Student: How does a binder cover a greasy stretch of helices while accommodating the charged side chains at its edges? The target is a histidine kinase dimerization/phospho-acceptor domain-containing protein from unclassified Nocardioides.

Target: MVPAAAGSSDTTQTKILDLAAGLNHHLRTPLTILVAHSELLTTHAETLPTGQRATVHALDQAVQHLNDAVGRVCDLLREVQVRAHH

Starting minibinder, 92 residues: SASAAGFPNASEARLTLEFSNPSALEYYEAALLLARELSERTGVEIEVELVEEGEEPRVIFTFRAPVPPGLPGISLEVNARSGEELARERRQ

Predicted structure:
Amino acid sequence: MVPAAAGSSDTTQTKILDLAAGLNHHLRTPLTILVAHSELLTTHAETLPTGQRATVHALDQAVQHLNDAVGRVCDLLREVQVRAHH
Amino acid sequence: SASAAGFPNASEARLTLEFSNPSALEYYEAALLLARELSERTGVEIEVELVEEGEEPRVIFTFRAPVPPGLPGISLEVNARSGEELARERRQ
């Protein structure tokens, strides 16, 4: 049986890896859907009054900014998972 | 010195993970360690909160992106069960 100190570290690392495996999927899918809906709304912005068109474009910029930030996190999670297999 | 500025200029993605077993505290510890490493390597501010009230304990990740001047902040909320794929939070 492995000493208690090693066992504690292994259990926590297992949960870290479980979280990393799940976070990428749980975040990337709704971000992709959000980006897609924002693009669709932006495509139809010409049918809106001028003030609403400006709001739609500002929303799309905010969505892209959030997607970039969280996407960097997701890309790192994916890279770590890939390298852990080798 | 902007140590407690409040809410005005940040976008957030909040991911809530519900646990079906009583080991949520151990996942909270792991989440803190993971969030710290991710934040250090990406520069994205990540907060982790444990909520034990209600039917099942939850761990909440909040990813904050500073908002450039002139853009509004937005919030994205996602709910998922630990150990399951995201299933029901696709739309409105």
């Amino acid at each position: 049986m492995v000493p208690a100190a090693a066992g504690s570290s292994d259990t926590t690392q297992t949960k870290i890896l479980d979280l990393a495996a799940g976070l990428n999927h749980h975040l990337r899918t709704p971000l992709t859907i959000l980006v897609a809906h924002s693009e669709l709304l932006t495509t139809h912005a010409e049918t809106l009054p001028t003030g609403q068109r400006a709001t739609v474009h500002a929303l799309d910029q905010a969505v892209q900014h959030l997607n970039d930030a969280v996407g960097r996190v997701c890309d790192l999670l994916r890279e770590v998972q890939v390298r852990a297999h080798h | 010195s902007a140590s407690a500025a409040g809410f005005p200029n940040a976008s957030e993605a909040r991911l809530t993970l519900e646990f079906s077993n009583p080991s949520a505290l151990e996942y909270y510890e792991a989440a803190l360690l993971l969030a710290r490493e991710l934040s250090e390597r990406t520069g994205v501010e990540i907060e982790v909160e444990l909520v034990e009230e209600g039917e099942e304990p939850r761990v909440i990740f909040t990813f904050r992106a500073p908002v450039p001047p002139g853009l509004p902040g937005i919030s994205l909320e996602v709910n998922a069960r630990s150990g399951e794929e995201l299933a029901r939070e696709r739309r409105q």

Tutor: All structures and changes in binding here come from computation, not measurement. Each step mutates the current lead, the best binder so far.

Student: How does the L17Y, L86F variant compare with the start in affinity?

Tutor: It is predicted to outperform it and becomes the current lead. On the binder's first strand, Leu17 only grazes target Leu19, whereas Tyr17 lies against target Leu23, His26 and Leu27. Phe86, on its second helix, also meets that histidine more fully. The rings probably fill empty space, though neither earns separate credit.

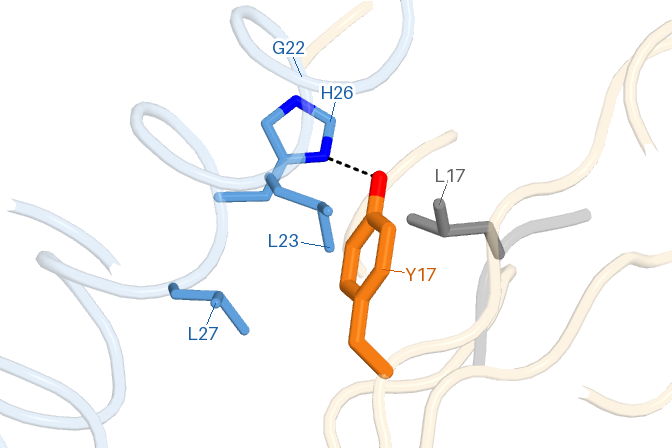
L17Y by target Leu23, His26 and Leu27, with the old binder laid onto the new pose (old side chain gray, new orange, target residues blue). In every panel, a dashed line is a polar contact in that particular model; the text goes by what most predictions agree on, which may be fewer bonds.

Student: In which direction do L38Y and V44Y push binding?

Tutor: Sharply downward, in the prediction. Binder Leu38 nestles against target Val73, Leu76 and Leu77; Tyr38 leaves both leucines, and loop residue 44 loses that valine. Both tyrosines make hydrogen bonds, but the binder shifts, suggesting too much bulk.

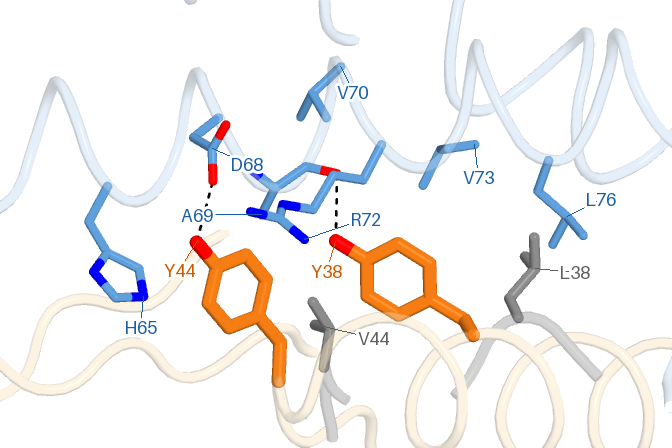
L38Y and V44Y near target Asp68, Ala69, Val73 and Leu76.

Student: Will the target be bound less tightly after R14K, E26D, A31V and F63Y?

Tutor: Yes, far less tightly, as modelled. The binder's shorter Asp26 loses a backbone hydrogen bond with target Lys15, and Tyr63 loses target Leu23. A hydroxyl may suit this oily patch poorly, but the four effects are entangled.

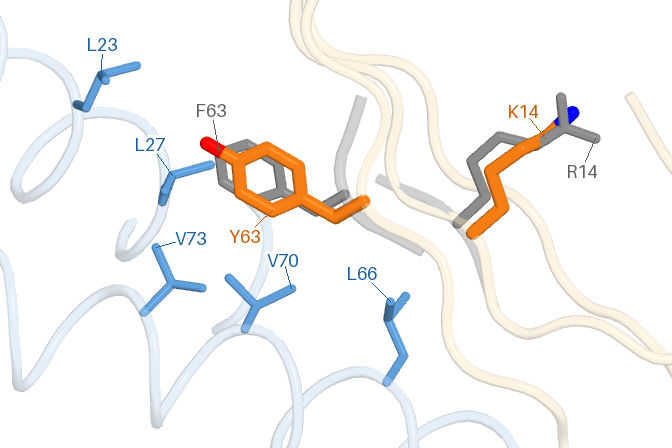
F63Y and R14K with target Leu23, Leu27, Leu66 and Val73.

Student: Is the Y27I, A30F variant tighter or looser than the current lead?

Tutor: Looser, by prediction. On the binder's first helix, Ile27 cannot keep tyrosine's hydrogen bond to target Asp18. Phe30 retains alanine's contact with target Ile16 but loses Lys15. Either loss could matter.

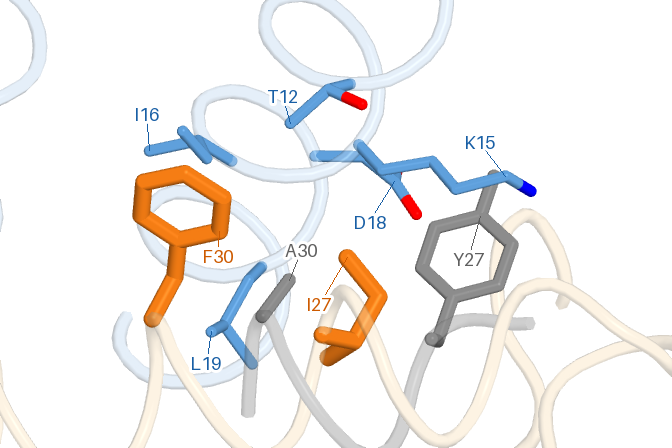
Y27I and A30F beside target Lys15, Ile16, Asp18 and Leu19.

Student: True or false: Y27F with I46K would outperform the current lead.

Tutor: False; it is predicted to underperform badly. No reliable arrangement of the complex emerges, so contacts cannot explain why. Phe27 lacks the hydroxyl for target Asp18, and lysine replacing binder Ile46, which hardly reaches the target, might disturb the fold.

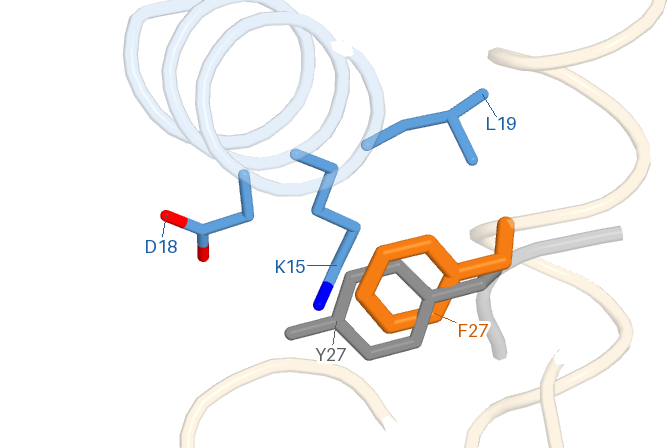
Y27F with target Lys15, Asp18 and Leu19.

Student: Say whether A30G with V44P raises binding.

Tutor: It doesn't; predicted binding drops steeply. Binder Ala30 rests on target Lys15 and Ile16, while glycine only skims that area. Pro44 keeps target Ala69 but loses Val73. Both mutations could also unsettle the backbone.

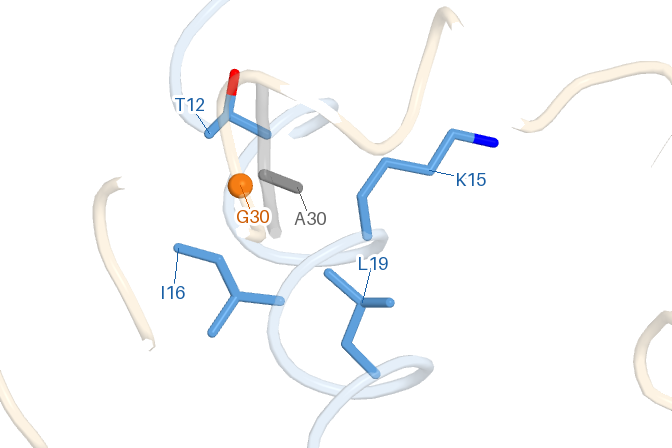
A30G near target Thr12, Lys15, Ile16 and Leu19.

Student: How does Y17M, L34V, F61D and G83A together compare with the current lead?

Tutor: That variant falls far short in the prediction, and its placement is uncertain. In the current lead, Tyr17 and Phe61 cover target Leu23, with binder Leu34 on the neighbouring nonpolar surface. Shrinking them and introducing a charge plausibly spoils that patch.

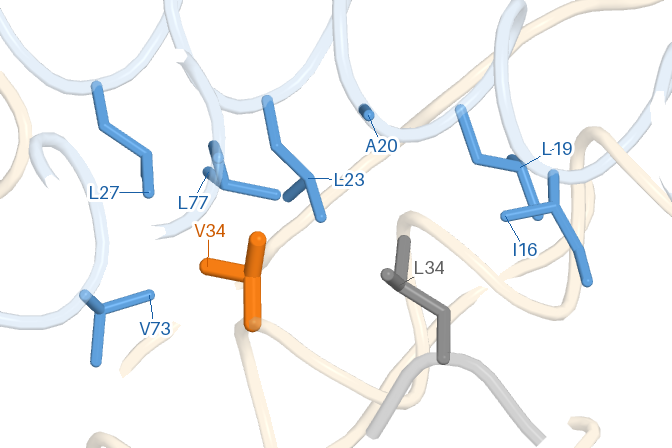
L34V, laid onto the earlier design's pose, with target Ile16, Leu19, Ala20 and Leu77.

Student: Which way do A13I, Y27R, E56R and A87L move binding?

Tutor: Upward, as computed, giving a new current lead. Binder Ala13 touches target Leu66, whereas Ile13 reaches target Leu27, Leu31 and Val70. Arg27 gives up the hydrogen bond to target Asp18, and positions 56 and 87 make no lasting contact. Isoleucine's greater nonpolar reach is a likely explanation, though it is not isolated.

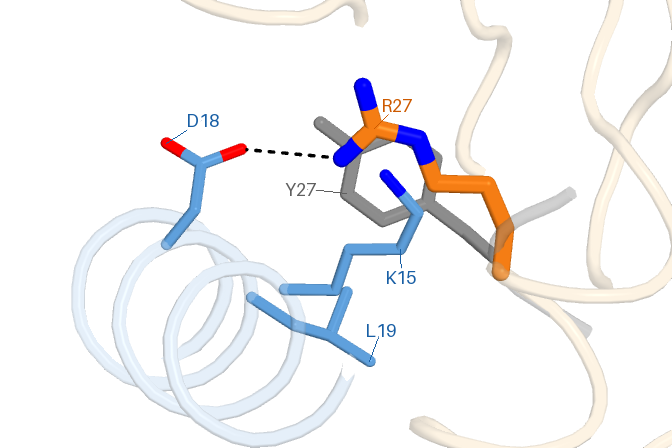
Y27R beside target Lys15, Asp18 and Leu19.

Student: Will the target be held less tightly after R27Y and A80G?

Tutor: Yes, much less tightly, the prediction says. Binder Tyr27 regains its bond to target Asp18, but Gly80 loses alanine's contact with target His26, and the binder repositions. Glycine may loosen the fourth strand.

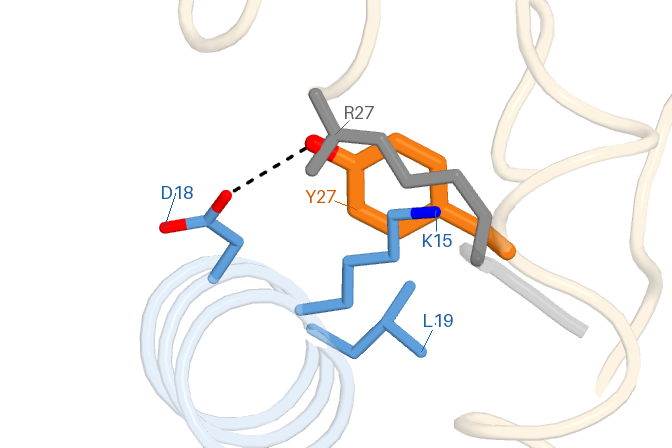
R27Y with target Lys15, Asp18 and Leu19.

Student: Is the V67N, L76F variant a tighter or looser binder?

Tutor: Looser, as modelled. Binder Phe76 meets target Leu34 just as leucine does, and loop residue Asn67 only brushes target Ala62 and His65. Elsewhere, binder Ala80 slips off target His26, but the contacts offer no clear cause.

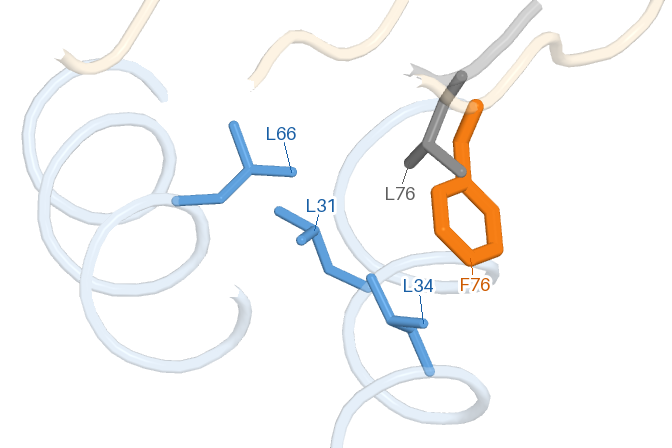
L76F near target Leu31, Leu34 and Leu66.

Student: True or false: L15F with A30R would beat the current lead.

Tutor: False; expected binding is far weaker. Binder Leu15 spans target Leu23, His26 and Leu27, and phenylalanine misses the last. Arg30 trades target Lys15 for a hydrogen bond to Thr12. Alanine may simply fit position 30 best, although every replacement comes with another mutation.

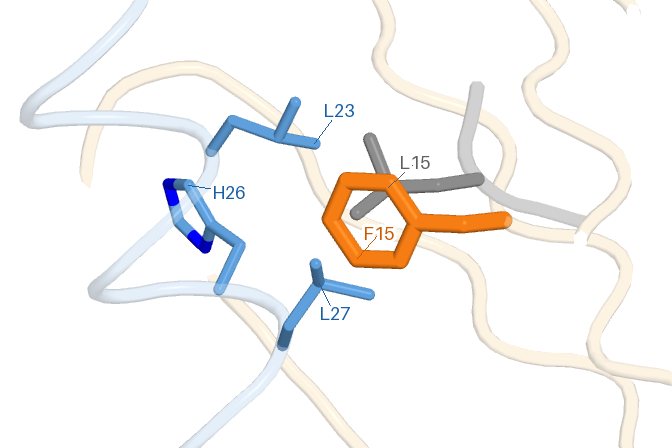
L15F beside target Leu23, His26 and Leu27.

Student: Tell me whether R27Y with T42S raises binding.

Tutor: It does in the prediction, and this becomes the current lead. Where arginine hardly engages, binder Tyr27 lies along target Lys15 and Leu19 and hydrogen-bonds to Asp18. Ser42 exchanges threonine's packing on target Arg72, Val73 and Leu76 for a backbone hydrogen bond with that arginine. Since R27Y fares badly alongside A80G, the accompanying mutation evidently matters.

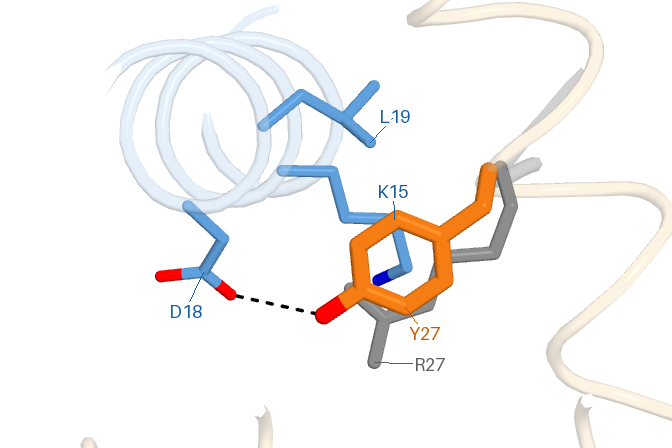
R27Y near target Lys15, Asp18 and Leu19.

Student: How does the A31E, F61Y variant compare in affinity?

Tutor: It is predicted to fall short. Binder Phe61 covers target Leu19 and Leu23, while tyrosine keeps only Leu23. Glu31 presses on target Leu19, which alanine scarcely reaches. Both bring polar groups toward a greasy surface, probably at the cost of shedding water.

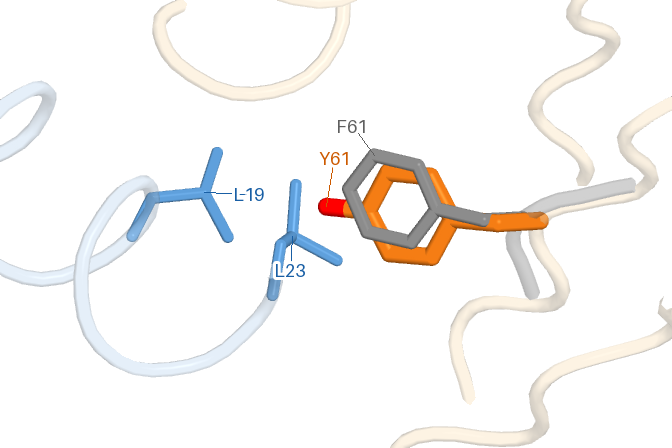
F61Y with target Leu19 and Leu23.

Student: In which direction do L71I and V78L push binding?

Tutor: Nowhere much; predicted binding stays put, and so does the current lead. Binder Ile71 keeps target Gln61 and Ala62 but drops Ala58, while Leu78 meets target Pro30 more fully than valine. These small changes may cancel.

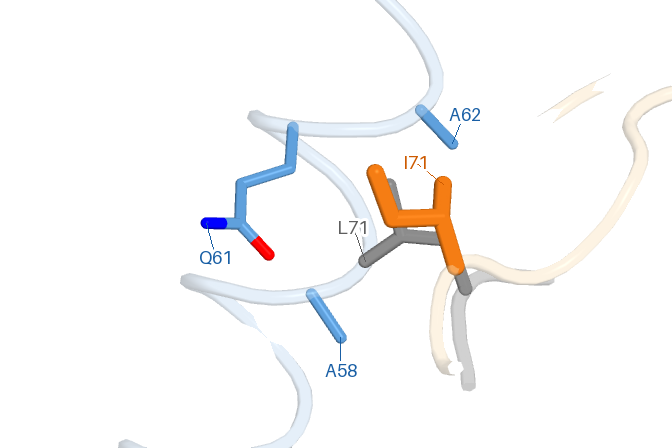
L71I beside target Ala58, Gln61 and Ala62.

Student: Will binding be less tight after L34F and L76Y?

Tutor: Yes, far less tight, as computed. Binder Phe34 adds target Ile16 and Leu23 to leucine's contacts, and Tyr76 still meets the target's Leu34. Yet the binder moves, and its first strand loses several contacts. The larger rings may push it out of place.

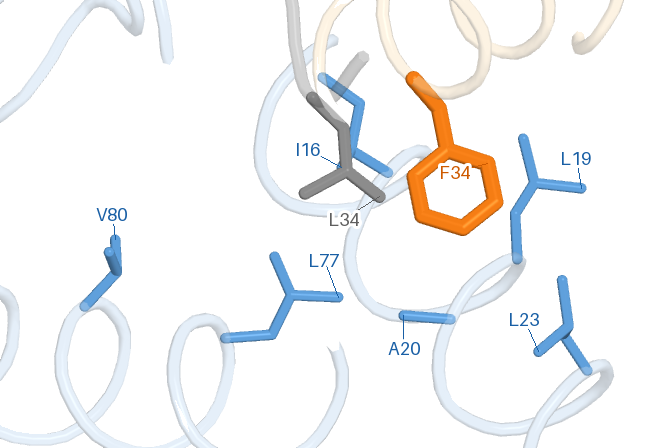
L34F among target Ile16, Leu19, Ala20, Leu23 and Leu77.

Student: Is the L34V, F63M, L71M, I74V variant tighter or looser?

Tutor: Looser, by prediction. Binder Ile74 spans target Leu59, Ala62, Val63 and Leu66; valine keeps only Ala62. Val34 swaps target Leu19, Ala20 and Leu77 for Ile16, Met63 loses target Leu23, and Met71 trades target Ala58 for His65. Thinner nonpolar coverage is the likely cost.

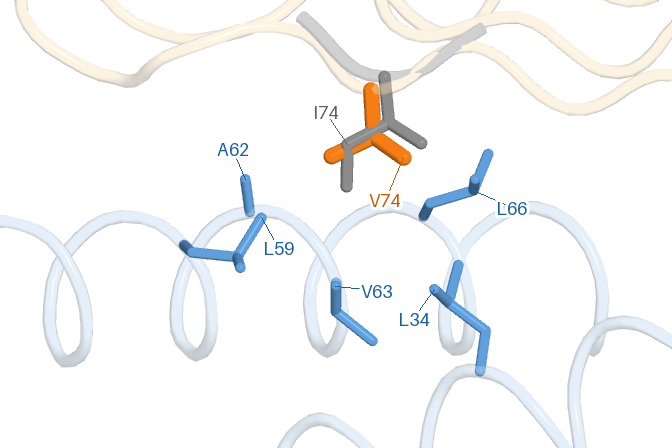
I74V with target Leu59, Ala62, Val63 and Leu66.

Student: Which design is best overall?

Tutor: The one carrying A13I, L17Y, T42S, E56R, L86F and A87L, with Tyr27 restored. It is predicted to bind far better than the start, through a confidently modelled interface.

Final sequence: SASAAGFPNASEIRLTYEFSNPSALEYYEAALLLARELSERSGVEIEVELVEEGERPRVIFTFRAPVPPGLPGISLEVNARSGEEFLRERRQ

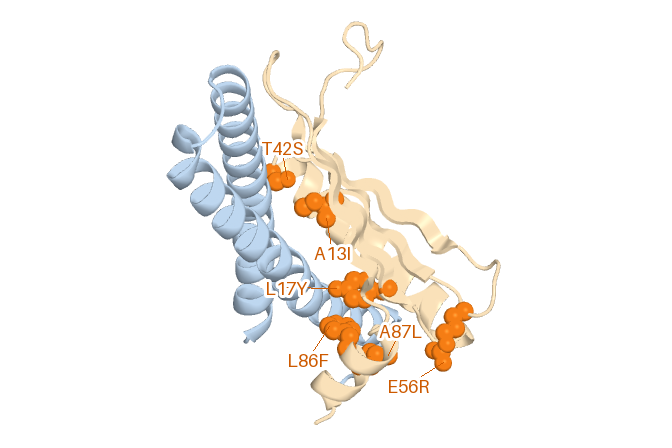
The final complex, with the target pale blue, the binder pale orange and side chains that differ from the start as orange spheres.

Student: So what does this target want from a binder?

Tutor: The predictions favor fitted nonpolar coverage: binder Ile13, Leu15, Phe61 and Phe63 around target Leu23 and Leu27, leucines at 34 and 38 by target Leu77, Val44 on target Val73, and Ile74 by target Leu66. They favor tyrosines at 17 and 27, which can both pack and hydrogen-bond, reaching target His26 and Asp18 respectively, and alanines at 30 and 80. Because mutations come in groups, each preference is an inference. Avoid rings in place of well-seated aliphatic residues, polar groups facing the target's central leucines, and glycine at the interface.